The target is a sporulation protein from Pseudoflavonifractor, and the sequence used here may be just one domain of it. The site combines several helical segments with a loop, offering aromatic and aliphatic side chains interspersed with polar groups and a lysine.

Target sequence: MTAYYPLLMKLGITPNYVAFSQTACALKLIRGNPDALQLVTKCLYPDVAKQFGTNWKAVERNIRSAADIAWRCNPQLVTNLAGYPLMERPKAAQFIAILSRADVSSLS

The starting design, a 79-residue minibinder: MTFREALAAVKRFIKEGKLTSARAEVYAEMGELLAELEREELESEEIDERRLRQIYYQQRVVKKRLMRLLEEVAAAEAQ

Here is the predicted structure of the unmutated complex.
């Protein structure tokens, strides 16, 4: 079991949301290809979209919704994971980057 | 078919290479999480009935996704 799933739950993002599945999928894809984080609209979001039979803008919107839930439910945890001050809800790409950095140490 | 049966079947197909997508792996891992959360709650000293009902609800949602993956395998094998 990857560490991402309990983390998403702590942030208030539950498995019943499509946002949960798409955020988890994005993180899994970054784990297999870290360069995807640098190319979110060209590579990451389209790759997730292909998995779910949708388009990259819908994926970005769903990840933005996950970030909104996380910020509203547990802004302290989001800020701690970021490691720098957050003055507002992180953007979708920023949220993915925050999550991807937080879970790198669980790879083994 | 129960949630646990669907989960076991999807996990088997992933091991056999019949399901290879990241989406399939995500749904299997989500199912494993929900099974573990159910186990932990049932083993607790004081069961939180509301939390357990939410876990069962989320299992039903994930089960639908697992069943669709099984349908994809069945369709591919009928080809």
């Amino acid at each position: 079991m990857t560490a991402y799933y309990p983390l998403l739950m702590k942030l208030g993002i539950t498995p019943n949301y499509v946002a949960f599945s798409q955020t988890a999928c994005a993180l899994k894809l970054i784990r297999g290809n870290p360069d995807a984080l640098q190319l979110v609209t060209k590579c990451l979001y389209p790759d997730v979209a292909k998995q779910f039979g949708t388009n990259w803008k819908a994926v970005e919107r769903n990840i933005r919704s996950a970030a909104d839930i996380a910020w509203r439910c547990n802004p302290q945890l989001v800020t701690n994971l970021a490691g720098y001050p957050l003055m507002e809800r992180p953007k979708a790409a920023q949220f993915i980057a925050i999550l991807s950095r937080a879970d790198v140490s669980s790879l083994s | 078919m129960t949630f646990r049966e669907a989960l076991a079947a999807v996990k088997r197909f992933i091991k056999e290479g019949k399901l290879t997508s990241a989406r399939a792996e995500v749904y299997a891992e989500m199912g494993e999480l929900l099974a573990e959360l159910e186990r932990e709650e049932l083993e607790s000293e004081e069961i939180d009935e509301r939390r357990l009902r939410q876990i069962y609800y989320q299992q039903r949602v994930v089960k639908k996704r697992l069943m669709r993956l099984l349908e994809e395998v069945a369709a591919a094998e009928a080809q």

Every statement about binding here rests on a prediction, and the structures, like the outcomes, are computed rather than measured.

The binder starts with its second helix laid across the site, from A22 beside target K28 and L29 to L34 beside target P15. Its third helix meets the target loop at P15 and N16. Each design is made from the best so far, the incumbent, and compared with it.

Under I55V, the predicted affinity of the binder hardly moves. Neither isoleucine nor valine at this third-helix position keeps a steady contact with the target, so the lost methyl group probably matters little. Binder V26 picks up a contact with target S21, but the starting design stays the incumbent.

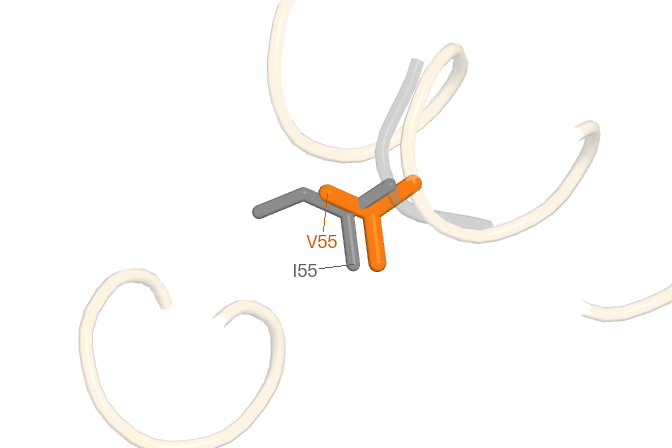
I55V, with no target residue near enough to draw; close-ups show the old side chain in gray, the new one in orange and target residues in blue. The close-ups each come from a single predicted structure, whose polar contacts are dashed; the text counts only contacts that most of the models share.

In the R23L and M30A variant, predicted recognition of the target is far poorer than in the incumbent. Both mutations lie on the second helix, where R23 hydrogen-bonds with target Q51 and rests against F52, while M30 fits against target P15, F20 and S21. The variant cannot be placed reliably. Polar bonding and nonpolar bulk are removed together, so neither mutation can be blamed alone, and both are dropped.

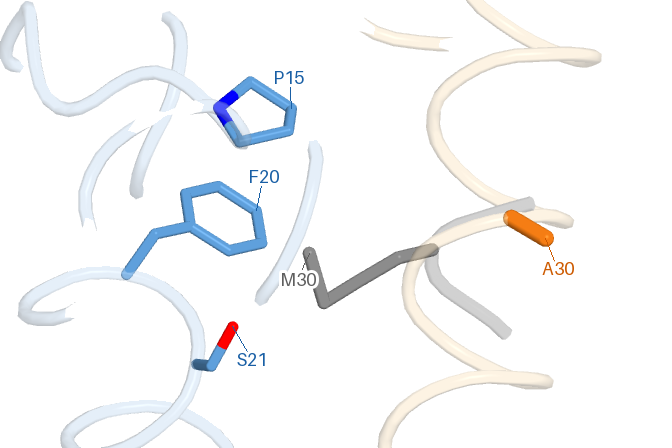
M30A, with the variant laid onto the earlier design's pose, beside target P15, F20 and S21.

Introducing E29D into the binder decreases its predicted affinity. E29, midway along the second helix, hydrogen-bonds to target Y5 and forms a salt bridge with K28. Aspartate keeps the Y5 interactions but loses the bridge, and binder V26 also loses touch with K28. The charge is the same, so the side chain is probably just one methylene too short. Glutamate stays.

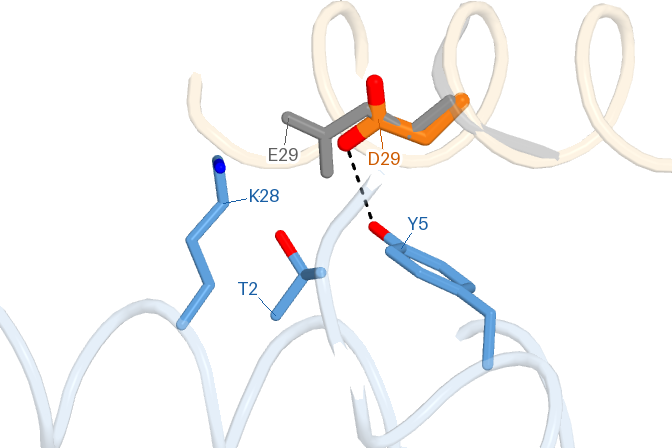
E29D with target T2, Y5 and K28.

After L33R, the binder is expected to show a large loss in affinity relative to the incumbent. L33, a turn further along that helix, lies against target M1, and with arginine there is no dependable model of the complex. A charged group may be hard to accommodate in this rather nonpolar neighbourhood, and the mutation is discarded.

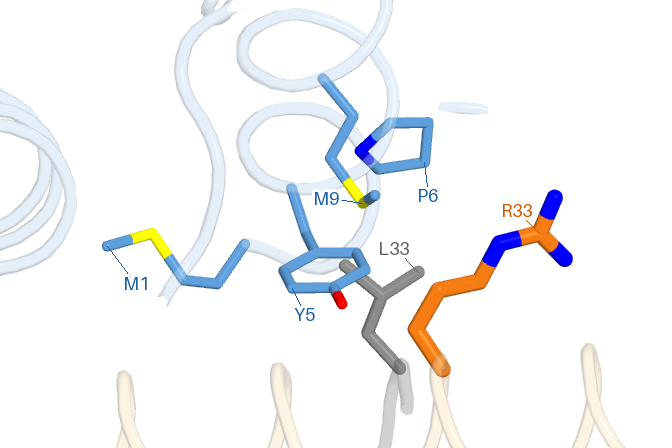
L33R with target M1, Y5, P6 and M9.

The V26Q variant, set against the incumbent, is predicted to bind more weakly. V26 sits on the second helix directly against target A24, C25 and K28. The variant's placement is uncertain, but a longer, polar side chain plausibly fits badly where the helices approach so closely. Valine is retained.

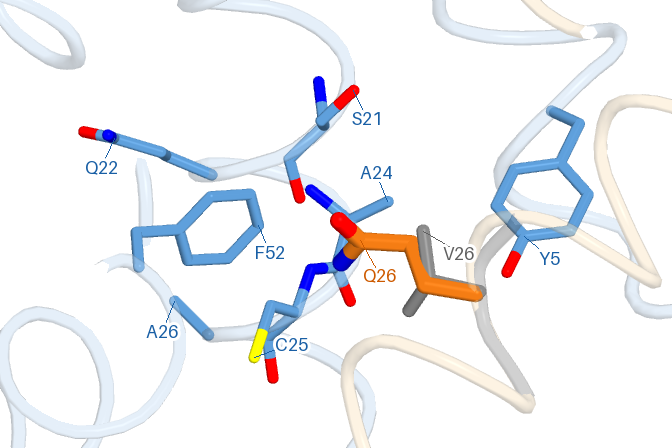
V26Q, overlaid on the earlier pose, with target residues including S21, A24, C25 and F52.

Under L37W and Q58D, the computed affinity moves downward. L37 on the second helix only grazes target M9, while Q58 on the third lies against target P15 and N16. No clear binding mode emerges for the variant. The bulky indole could crowd the interface, or the carboxylate could be costly to bury against the loop; this design cannot separate the two, and neither is kept.

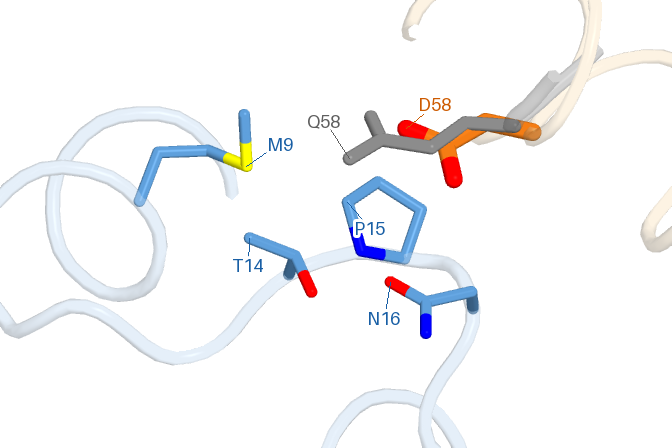
Q58D with target M9, T14, P15 and N16.

In the R23A variant, modelled recognition is far poorer than in the incumbent. Alanine removes most of the side chain that lay along target Q51 and F52, and the binder no longer settles into a trustworthy position. Losing this arginine is therefore damaging even with binder M30 intact, and R23 remains.

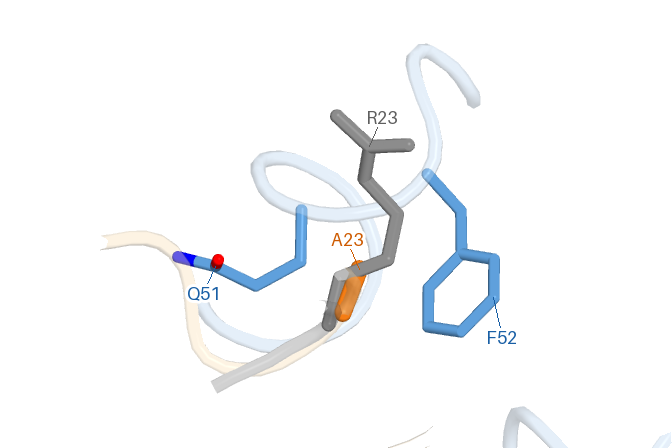
R23A with target Q51 and F52.

Introducing L34K sharply decreases the binder's predicted affinity. L34, on the second helix, covers the ring of target P15. The lysine variant gives no reliable geometry to inspect, but a likely cost is placing a charge against a proline that offers it no partner. Leucine stays.

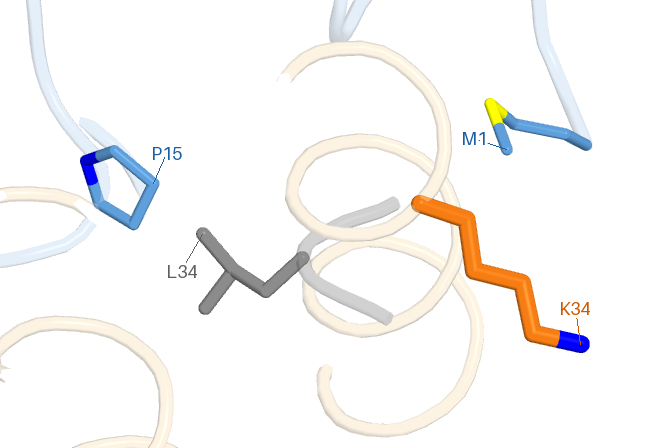
L34K, overlaid on the earlier pose, with target M1 and P15.

After R23M, the binder shows a large predicted loss in affinity. Methionine keeps a long, flexible chain that could in principle lie against target Q51 and F52, yet the complex is again poorly defined. Taken with the alanine result, this suggests that the guanidinium group matters, through its charge or its hydrogen bond to the Q51 backbone. The incumbent stands.

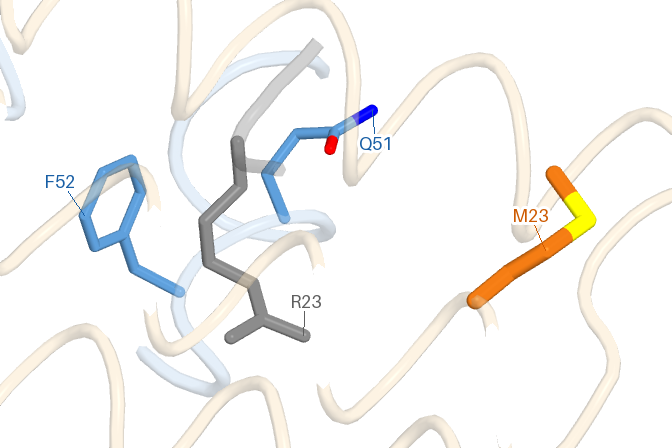
R23M, overlaid on the earlier pose, with target Q51 and F52.

Set the A22F and Y27N variant against the incumbent, and it is predicted to bind far more weakly. On the second helix, A22 touches target K28 and L29, and Y27 leans on target F52. The new contacts cannot be read with confidence. Phenylalanine may be too large, asparagine may forfeit useful aromatic packing, or both, and the pair is set aside.

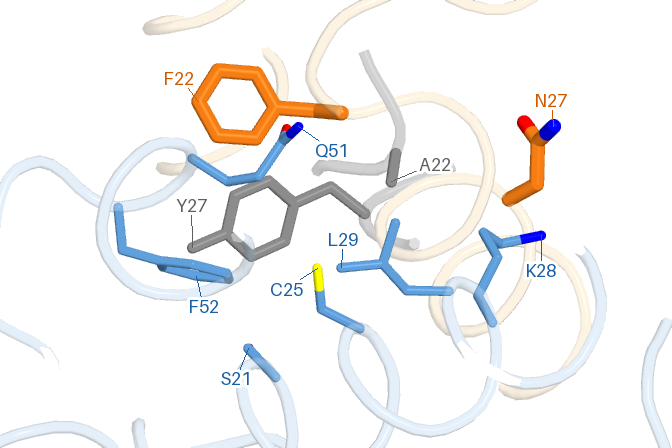
A22F and Y27N, overlaid on the earlier pose, with target residues including K28, L29, Q51 and F52.

Under A22P, predicted affinity moves downward. Proline keeps the contact with target L29 but exchanges K28 for Q51. Its ring restricts the backbone and may shift this part of the helix unfavorably, though the contacts alone do not settle the cause. It is not carried forward.

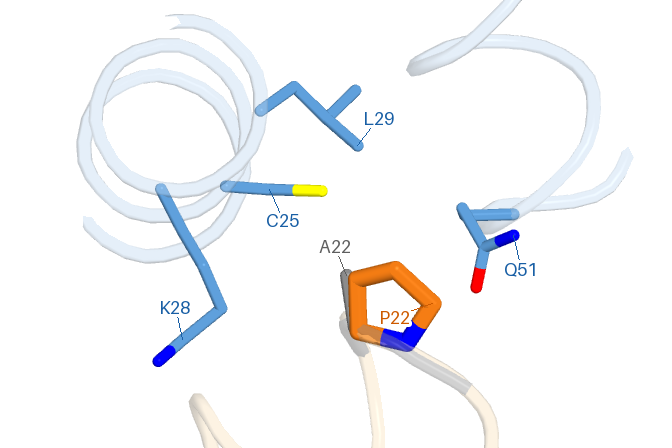
A22P with target C25, K28, L29 and Q51.

In the M30Q variant, computed recognition is poorer than in the incumbent. Glutamine stays against target F20 and hydrogen-bonds to S21, but gives up methionine's packing with P15 and S21. Binder R65, on the third helix, also gains hydrogen bonds to target S21 and the P15 backbone. Here the new polar contacts apparently do not repay the lost packing, and the mutation is dropped.

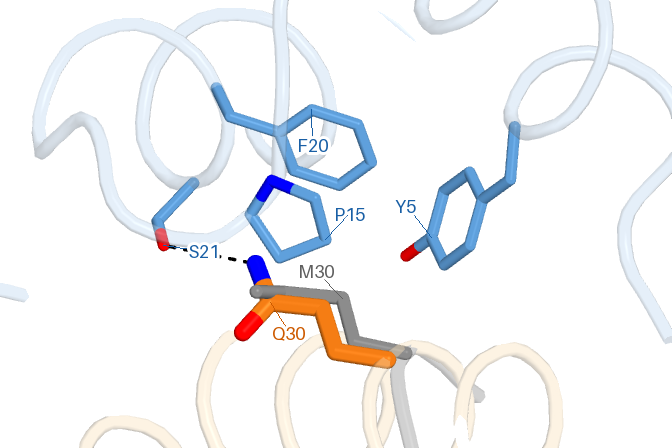
M30Q with target Y5, P15, F20 and S21.

Introducing A22L into the binder increases its predicted affinity. Where alanine touched target K28 and L29, leucine meets L29 and Q51 and adds a backbone hydrogen bond to Q51, while binder V26 gains contact with target S21. Proline reached the same neighbours without benefit, so the gain may come from leucine's fuller shape and a backbone better placed for bonding. This design becomes the incumbent.

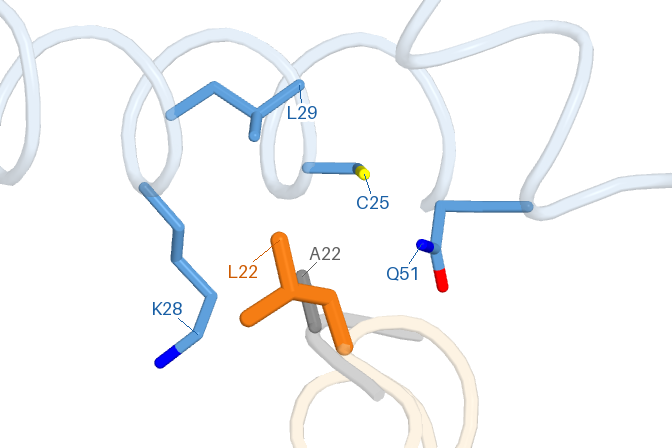
A22L with target C25, K28, L29 and Q51.

After Q58F, the binder is expected to show a large gain in affinity over the incumbent. In the A22L design, Q58 touches only target P15, whereas phenylalanine spreads across M9, T14, P15 and N16. A broad, nonpolar ring seems well suited to covering the methionine and the adjoining loop, giving the third helix a firmer seat. Q58F is carried forward with A22L.

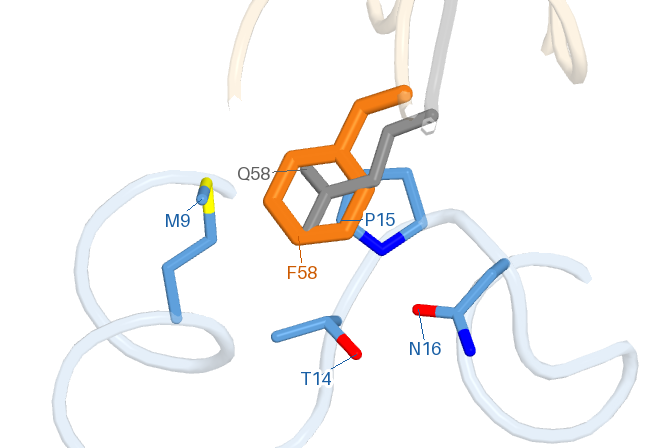
Q58F with target M9, T14, P15 and N16.

The E29K variant, compared with this incumbent, is predicted to bind far more weakly. The glutamate that bonded to target Y5 and paired with K28 becomes a positive residue, and the binder's position turns uncertain. Repulsion from K28 is the natural inference. Together with E29D, this argues that both charge and reach count, and E29 is kept.

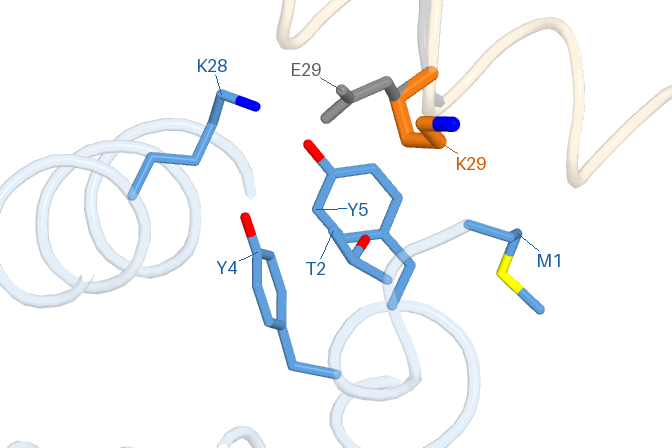
E29K, overlaid on the earlier pose, with target residues including Y4, Y5 and K28.

Under L22M, the modelled affinity falls. In the current incumbent, L22 contacts target C25, K28, L29 and Q51, and methionine preserves all of these, along with the backbone hydrogen bond. Binder V26 loses its contact with target A24, but the contacts otherwise offer little explanation. Branched leucine may simply fit better than flexible methionine, and it stays.

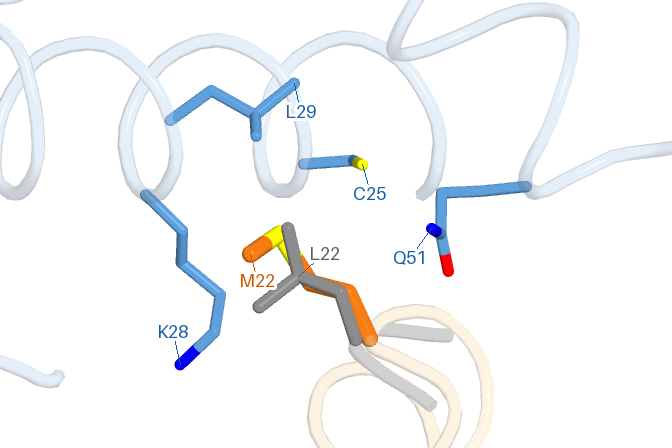
L22M with target C25, K28, L29 and Q51.

In the M30E and L33F variant, predicted recognition is improved over the incumbent. Glutamate retains methionine's contacts with target Y5, F20 and S21, loses P15, and hydrogen-bonds to S21. Binder L33 by now rests against target Y5 and P6, and phenylalanine extends that coverage to M9. Binder V26 again loses target A24, so that contact appears dispensable. The hydrogen bond, the larger ring or both could be responsible, since neither mutation is tested alone. Both enter the new incumbent.

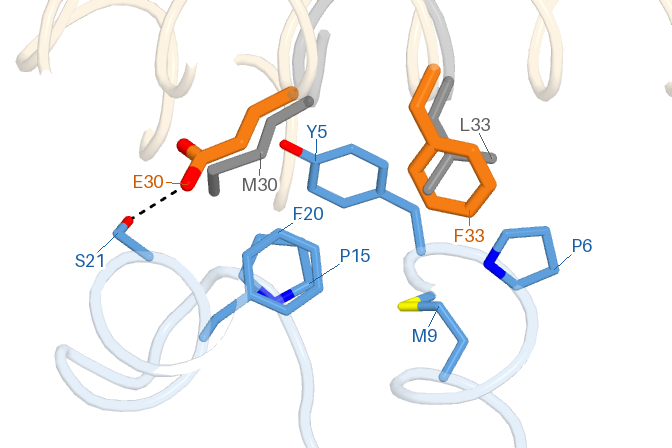
M30E and L33F with target Y5, P6, M9, P15, F20 and S21.

Introducing E30Y decreases the predicted affinity. Tyrosine keeps target Y5 and F20 and reaches P15, but loses both the packing and the hydrogen bond with S21. Elsewhere, binder V26 and Y27 gain contact with target F20, and V26 regains A24, while binder L22 leaves target C25 and K28 and binder R23 loses its backbone hydrogen bond to Q51. The bulky ring seems to reseat the helix at the expense of those anchors, so glutamate remains.

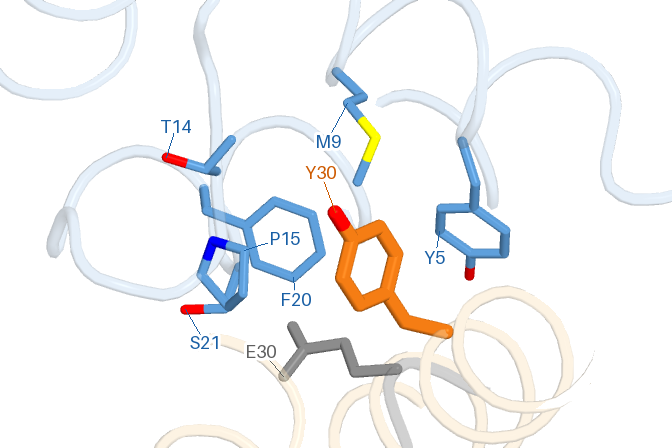
E30Y with target Y5, M9, T14, P15, F20 and S21.

The best design overall carries A22L, M30E, L33F and Q58F. It is predicted to bind far better than the start, with a confidently modelled interface.

Its sequence: MTFREALAAVKRFIKEGKLTSLRAEVYAEEGEFLAELEREELESEEIDERRLRQIYYFQRVVKKRLMRLLEEVAAAEAQ

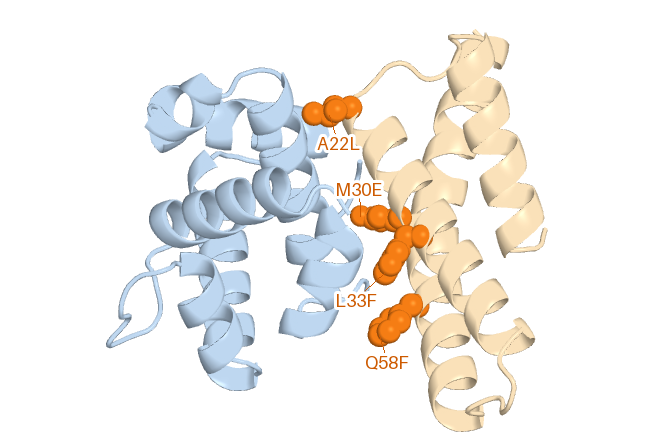
The whole final complex, with the target in pale blue, the binder in pale orange and the side chains changed by A22L, M30E, L33F and Q58F as orange spheres.

For this target, the predictions favor a helix that combines well-placed charges with fitted nonpolar side chains. Binder position 23 calls for arginine against target Q51 and F52, and position 29 for a glutamate long enough to reach both Y5 and K28. Leucine is the best residue tried at 22, with compact valine preferred at 26 and leucine at 34 over target P15. Glutamate at 30, bonded to target S21, and phenylalanine at 33, over Y5, P6 and M9, are favored as a pair. On the third helix, phenylalanine at 58 gives the largest predicted gain, covering target M9 and the loop at T14 and P15.

Binder E25 pairs with target K28, binder Y27 and Y57 meet target F52 and N16 respectively, and binder R65 hydrogen-bonds to target S21 and the P15 backbone, though none of these is tested alone. The predictions disfavor replacing R23, shortening the acid or reversing the charge at 29, and putting positive charge at 33 or 34. They also go against proline at 22, glutamine at 26, and glutamine or tyrosine at 30, where new contacts come at the expense of existing ones.